Side-chain substitutions in a minibinder against a dTTP/UTP pyrophosphatase

The binding site on this gammaproteobacterial dTTP/UTP pyrophosphatase mixes aromatic and aliphatic side chains with polar ones. A binder must cover the nonpolar surface without leaving buried polar groups short of hydrogen-bond partners. All structures and binding changes described here are computational predictions, unconfirmed by measurement.

Target sequence: MNAPLILASTSPRRRTLLGQLGIDFTVADAGVDEFQLDGESPGDMTARLAREKAAAVYRRMGPHVRVLGGDTTVSIAEKALGKPRDHRDAVAMLEQLSGATHAVYSAVTLCDDRGCRSLISRTDVTFRELHADEIERYCLSGDPYDKAGGYGIQSGAAGFVTQIEGSYTGVIGLPLWQTHQLIFSLPARS

Starting binder, 63 residues: MTEKMKAAVERFKKQIEAEGAIDLPEALQSLDRILGKAVVSGEDSFTEDELLEIATEVIKELR

Predicted starting complex, target first:
Amino acid sequence: MNAPLILASTSPRRRTLLGQLGIDFTVADAGVDEFQLDGESPGDMTARLAREKAAAVYRRMGPHVRVLGGDTTVSIAEKALGKPRDHRDAVAMLEQLSGATHAVYSAVTLCDDRGCRSLISRTDVTFRELHADEIERYCLSGDPYDKAGGYGIQSGAAGFVTQIEGSYTGVIGLPLWQTHQLIFSLPARS
Amino acid sequence: MTEKMKAAVERFKKQIEAEGAIDLPEALQSLDRILGKAVVSGEDSFTEDELLEIATEVIKELR
Repeated sequence: MNAPLILASTSPRRRTLLGQLGIDFTVADAGVDEFQLDGESPGDMTARLAREKAAAVYRRMGPHVRVLGGDTTVSIAEKALGKPRDHRDAVAMLEQLSGATHAVYSAVTLCDDRGCRSLISRTDVTFRELHADEIERYCLSGDPYDKAGGYGIQSGAAGFVTQIEGSYTGVIGLPLWQTHQLIFSLPARS
Repeated sequence: MTEKMKAAVERFKKQIEAEGAIDLPEALQSLDRILGKAVVSGEDSFTEDELLEIATEVIKELR
């Protein structure tokens, strides 16, 4: 129950979010290639990658630790949007998201000596119509390039959003109530 | 925390109670929705760091 917790992510936002639960943890890089498998839905990809990240660190560091992995995917028209490779890619992503509702999947997996358990959240995020000049300014800011879907909801893109239905913390990168459930409510002695 | 942030902590706690959360997991779900609405409304213009700090204090007081 009190085995050390490792966050299998180098994301500063996931580190900050996990810290909000008031638990001690350390960080490790998962080193997992993040690509979509043939025929894999965005939700399935998100769940798989969260599991792979947790499992990879668990194999290196276990069995006397607990490992939490996470993954976040922005999806529109059933296609996953990754991190933009360059400015042109970021602009194209924001043009797709403009005036539309997209899904943000955020999955968490906890691995320990009893196996791995996963939970996933889905959030529907709606953008207003975006003008070309504001897309350009945002993409020149540098904000898009470390974020799935090319945007961060609280940084320069907060003004784009007209509706969020689901988990705000999931959109940022770590859904807090699912994470809490995995860490504190797992039946360790069933 | 600023006085504005402290007021938000109390406001969010009341909203969680009004939504009928009976345990911490339900309260966290409510909080997550409340944070999303706060972002969309832009009310109080809290930054991401401020909202996360508010969330931390709400969680601490709910436990």

The binder meets the target mainly through its second and third helices. Each variant is made from, and compared with, the parent sequence, meaning the best design up to that point. Target residues are labelled as such; all others belong to the binder.

1. The predicted affinity conferred by L24I/T56D exceeds that of the starting sequence. In helix 2, I24 rests against target H180, as leucine does. In helix 3, D56 stays against target Q20 but lacks the threonine's hydrogen bond to it. Elsewhere, D32 gains contact with target Y168, V39 with target I164, and I59 with target Q20. A closer overall fit may explain the gain, although neither substitution can be credited alone. Both are carried forward.

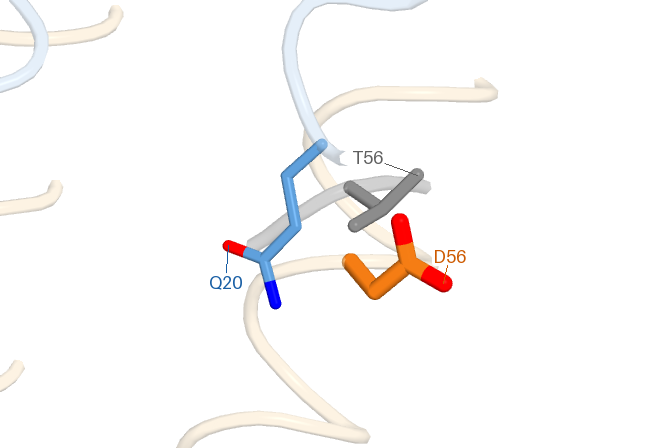
T56D beside target Q20, with the old side chain in gray, the new one in orange and the target in blue. Only one of the repeated predictions is pictured each time, with dashes for its possible hydrogen bonds; the description keeps to bonds found in a majority of the models.

2. Consider Q29R. Relative to the parent sequence, the computed affinity is raised. Both glutamine and arginine at this helix 2 position lie against target W177. The partner is unchanged, so the benefit plausibly comes from a cation–π attraction between the guanidinium group and the indole ring. R29 is retained.

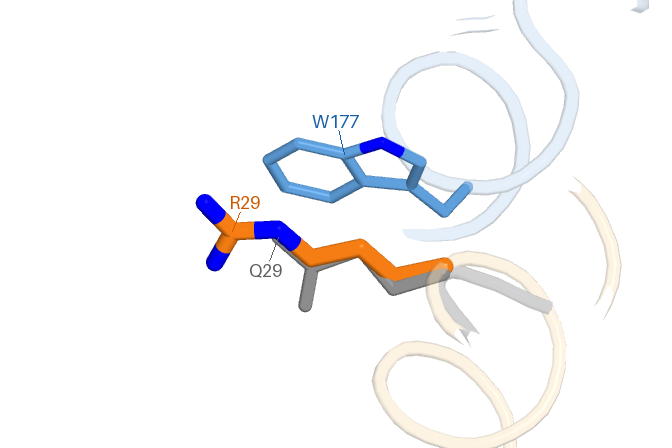
Q29R beside target W177.

3. The variant R33M/E48I/A55Q is predicted to bind much more weakly than the parent sequence. In helix 3, the parent's E48 contacts target R13, Q154 and I172, forming a salt bridge with the arginine; I48 contacts target Q154 and A158. Q55 adds a hydrogen bond to target Q20, while position 33 only grazes target G166 with either side chain. A β-branched residue may fit position 48 poorly, but its effect is not isolated. The parent is kept.

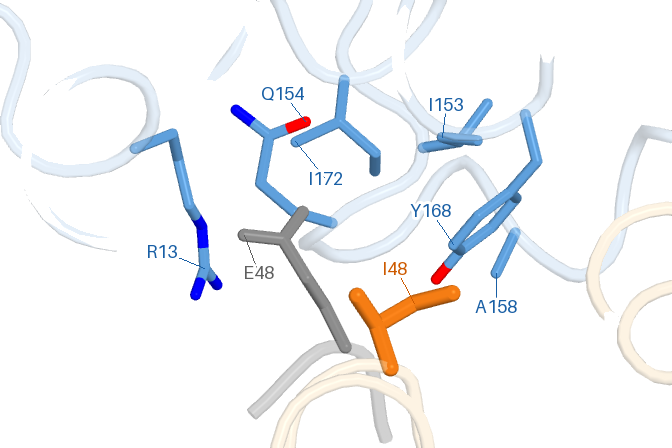
E48I among target R13, I153, Q154, A158, Y168 and I172.

4. With V39I/E48Y, the modelled association with the target seems to hold. In helix 2, I39 keeps the valine's contact with target Y168 but loses target I164. Y48 still meets target Q154 and I172, while the salt bridges from positions 48 and 49 to target R13 disappear. These ion pairs therefore appear dispensable, as solvent-exposed ones often are, and their loss is an unlikely explanation for variant 3. Neither substitution is adopted.

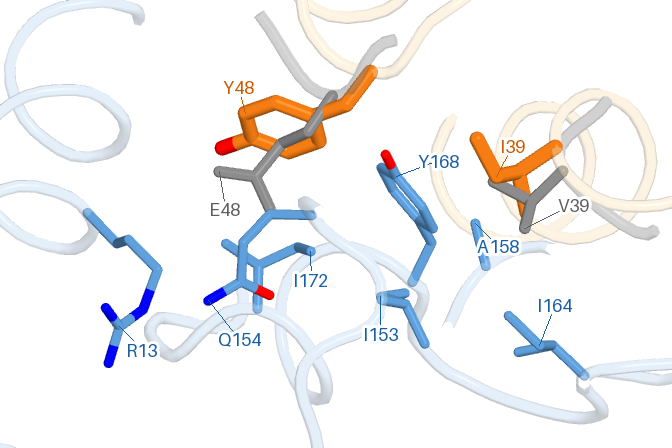
V39I/E48Y with target R13, I153, Q154, A158, I164, Y168 and I172.

5. For V39F/V40A, the prediction is that binding improves. Whereas V39 reaches target I164 and Y168, the phenyl ring also reaches target I153, A158 and V161. A40 keeps target Q163 but gives up target T162 and I164, and L51 gains contact with target Y168. Fuller occupation of a hydrophobic recess by F39 is the likeliest reason, though the smaller neighbor may contribute. Both substitutions enter the parent sequence.

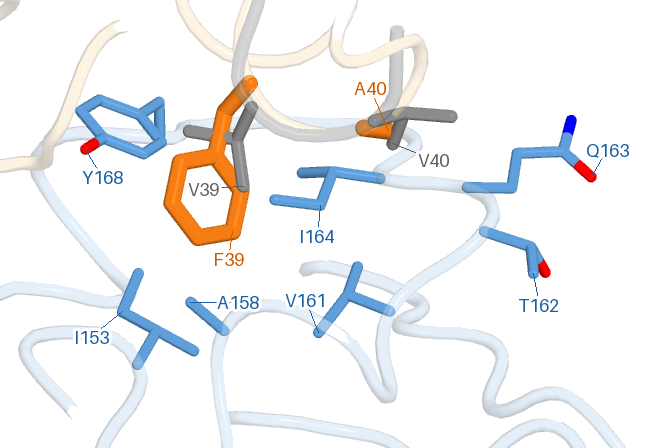
V39F/V40A with target I153, A158, V161, T162, Q163, I164 and Y168.

6. The predicted affinity conferred by R29E/G36W/E48V trails that of the parent sequence by a wide margin. No reliable bound arrangement emerges, so the new contacts are unknown. In the parent, G36 of helix 2 lies just within reach of target I164 and Y168, where tryptophan may not fit. Reversing the charge beside target W177, or placing a β-branched residue near target Q154 and I172, could also be costly. The variant is discarded.

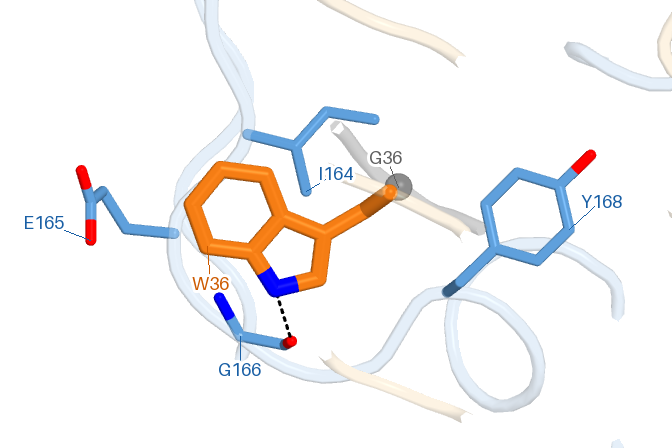
G36W with target I164, E165, G166 and Y168.

7. Consider L28I/A40V. The expected affinity is neither appreciably raised nor lowered. In helix 2, I28 keeps the leucine's contacts with target W177 and H180 and exchanges target L21 for target L176. V40 recovers target T162 and I164, while P25 loses target Q181 and D32 loses its packing against target Y168. The substitutions may each be neutral or may offset one another. The parent sequence stands.

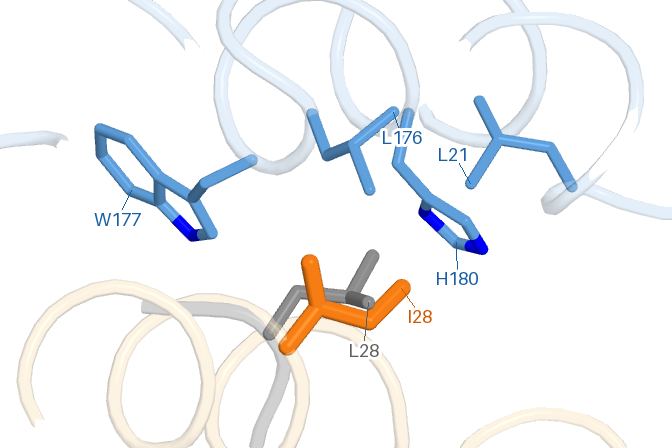
L28I with target L21, L176, W177 and H180.

8. The K37R variant is computed to bind about as strongly as the parent sequence. Neither lysine nor arginine at this helix 2 position makes a persistent contact with the target. An exchange that preserves charge away from the contact surface would be expected to matter little, and K37 stays.

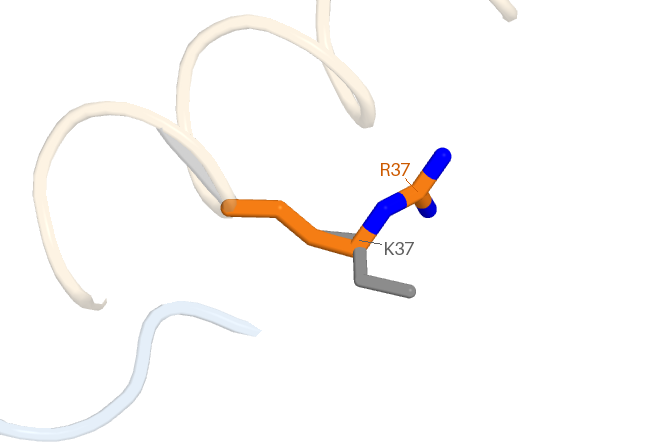
K37R, with no target residue near enough to be drawn.

9. With I24H/R33K/L52M, the modelled association seems to deteriorate. H24 still lies against target H180, and K33, like arginine, only brushes target G166. In helix 3, M52 contacts target L17 instead of target R13 and keeps the backbone hydrogen bond to target Q20. P25 loses target Q181, and L51 loses target Y168. A more polar residue at 24 or a more flexible one at 52 could loosen the fit, but the effects cannot be separated. None is retained.

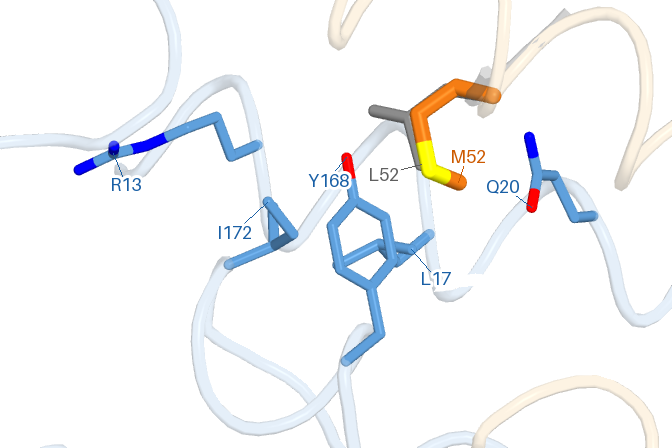
L52M with target R13, L17, Q20, Y168 and I172.

10. For R29Y, the prediction is that binding holds. Tyrosine takes the place of arginine against target W177. Aromatic packing may substitute for the proposed cation–π interaction, which would suggest that this indole favors a broad, flat partner over the smaller amide of glutamine, without requiring a positive charge. R29 remains in the parent sequence.

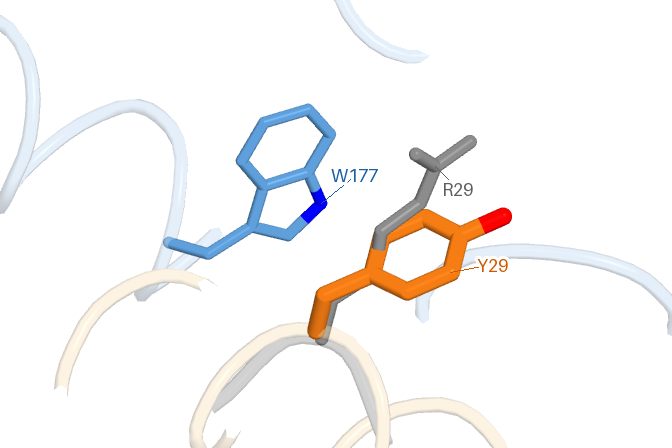
R29Y beside target W177.

11. The computed affinity conferred by L35F/L52H falls far below that of the parent sequence. F35, in helix 2, contacts target Y168 as leucine does. Position 52 leaves target R13 and Q20 for target I153, Q154 and Y168, with histidine hydrogen-bonding to that tyrosine and to the isoleucine's backbone. E48 meanwhile loses target Q154 and I172. The binder appears to shift, and the new hydrogen bonds evidently do not compensate. Either ring could be responsible, and both substitutions are dropped.

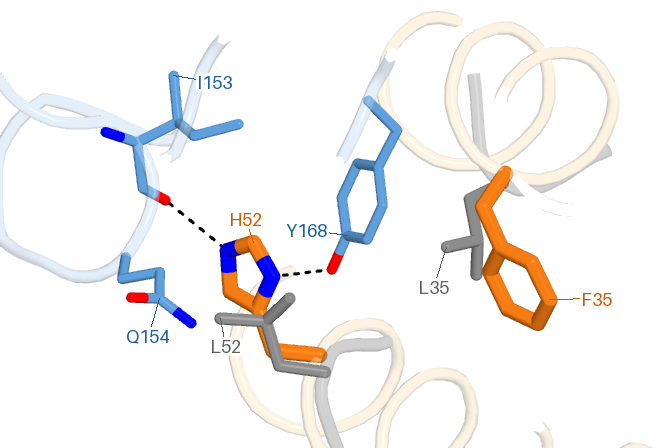
L35F/L52H with target I153, Q154 and Y168, the old binder superimposed on the new pose.

12. Consider R29E/A40P/D56T. Relative to the parent sequence, the predicted affinity is sharply lowered, and the binder cannot be placed on the target with confidence. In the parent, these positions meet target W177, Q163 and Q20, respectively. Proline may distort helix 2, and a carboxylate is a poor partner for an electron-rich indole face. R29E also occurs in variant 6, which makes it suspect without isolating it. The parent is unchanged.

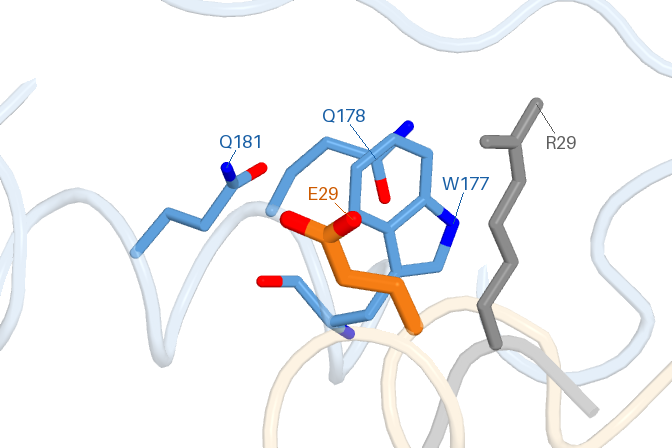
R29E with target W177, Q178 and Q181, the variant superimposed on the earlier design's pose.

13. The variant L28F/D56E is predicted to bind far more weakly than the parent sequence. F28 keeps the leucine's partners, target L21, W177 and H180, and E56 remains against target Q20. The losses lie elsewhere: P25 parts from target H180, and D32 and L51 no longer pack against target Y168. One or both larger side chains may prop the surfaces apart, although the direct contacts do not explain so large a decline. Neither is kept.

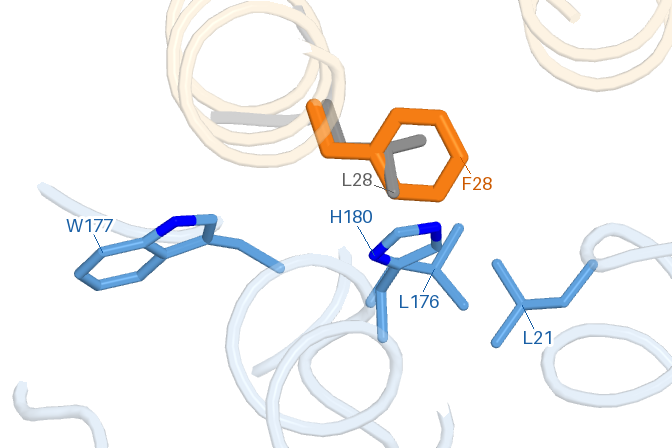
L28F with target L21, L176, W177 and H180.

14. With I24L/E57Q, the modelled association seems to deteriorate severely, and no dependable complex is obtained. In the parent sequence, I24 touches target H180, while E57 in helix 3 has no lasting target contact. The contacts do not account for this result, particularly since the starting design forms an interface with L24. I24 and E57 are preserved.

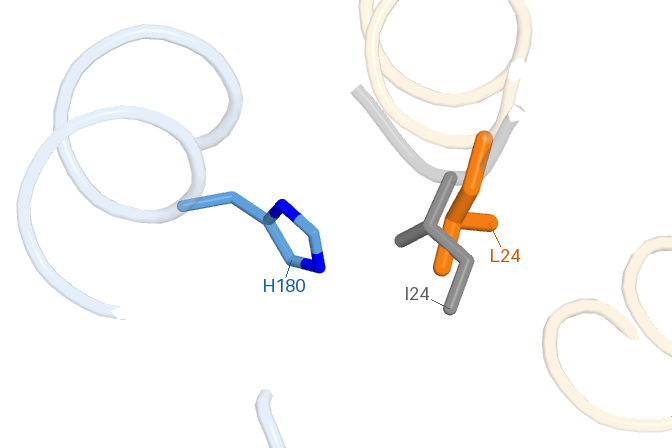
I24L beside target H180.

15. For D23N/L28I/E48A, the prediction is that binding improves. A48 gives up target I172 and the salt bridge to target R13, keeps target Q154, and gains target I153 and a backbone hydrogen bond to target Y168. L52 also reaches that tyrosine. I28 again trades target L21 for target L176, and loop position 23 makes no sustained contact before or after. The small alanine may let helix 3 settle closer, but the other substitutions could contribute. All three are carried forward.

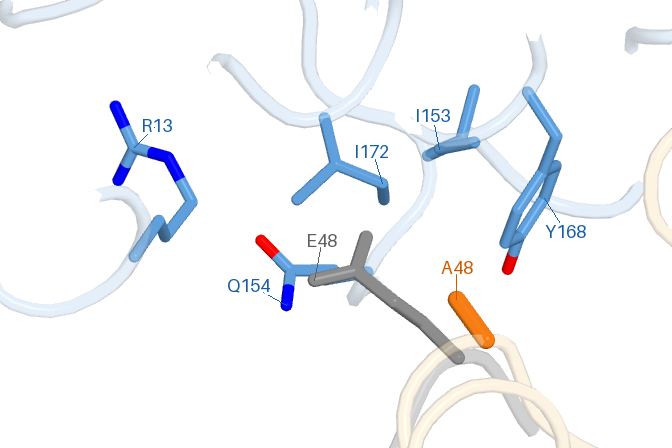
E48A with target R13, I153, Q154, Y168 and I172.

16. The expected affinity conferred by L35R is far below that of the parent sequence. Arginine maintains contact with target Y168 and adds a hydrogen bond to target Q20. However, I24 loses target H180, P25 loses its backbone hydrogen bond to target W177, and A48 loses target I153. Accommodating a long, charged side chain here probably disturbs both ends of the interface. L35 is kept.

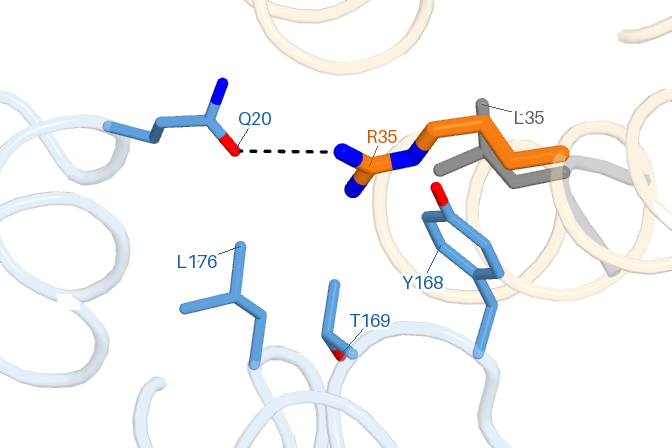
L35R with target Q20, Y168, T169 and L176.

17. Consider E3P/A55N. The computed affinity is essentially level with that of the parent sequence. Position 3, in helix 1, has no stable target contact in either form. N55 hydrogen-bonds to target Q20, which alanine scarcely reaches, and D32 regains packing against target Y168. The new bond may only repay the cost of removing water from the amides. Neither substitution is adopted.

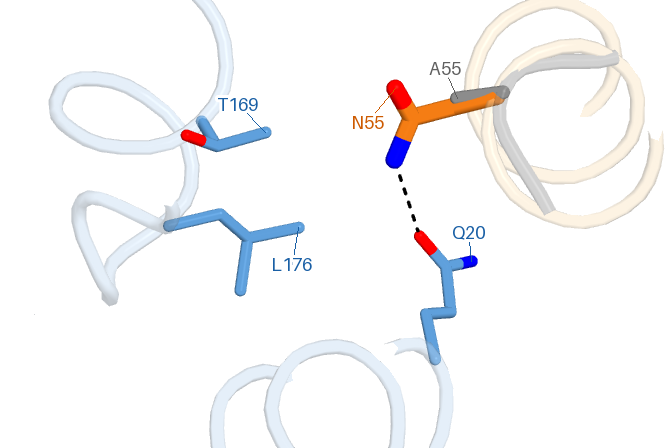
A55N with target Q20, T169 and L176.

The best design overall is variant 15, which carries D23N/L24I/L28I/Q29R/V39F/V40A/E48A/T56D relative to the start. It is predicted to bind far better than the starting design, and its interface is modelled with confidence.

Final sequence: MTEKMKAAVERFKKQIEAEGAINIPEAIRSLDRILGKAFASGEDSFTADELLEIADEVIKELR

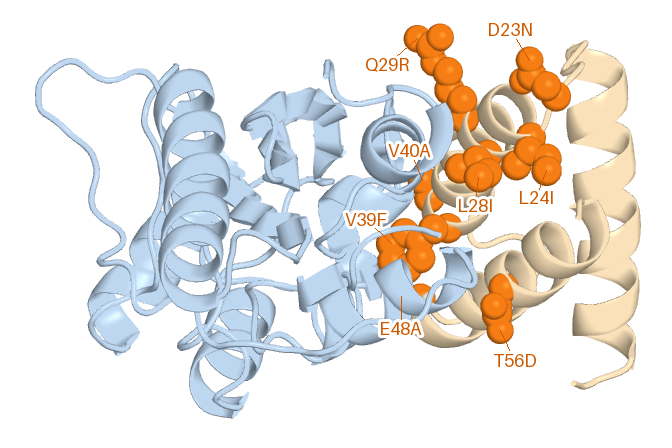
The whole final complex, with the target in pale blue, the binder in pale orange and side chains that differ from the start as orange spheres.

The predictions favor a hydrophobic center around target Y168, built from L35, F39, L51 and L52. Position 39 is best served by an aromatic ring reaching target I153, A158, V161 and I164, and the best design pairs it with alanine at 40 and 48. Near target W177 and H180, the favored residues are isoleucine at 24, leucine or isoleucine at 28, and arginine or tyrosine at 29. Among polar residues, D32 hydrogen-bonds to target S167 and T169, D49 to target Q154, and R63 to the backbone of target Q20 and L21, although none of these three is varied. D56, introduced together with I24, lies against target Q20.

The predictions most directly disfavor arginine at 35. On the less certain evidence of combined substitutions, they also disfavor glutamate at 29, phenylalanine at 28 or 35, tryptophan at 36, proline at 40, β-branched residues at 48, and replacement of I24 or L52. A salt bridge to target R13 appears unnecessary, and no variant that adds a hydrogen bond to target Q20 from position 35 or 55 improves predicted binding. Close nonpolar fit appears to count for more at this site than additional polar bonds.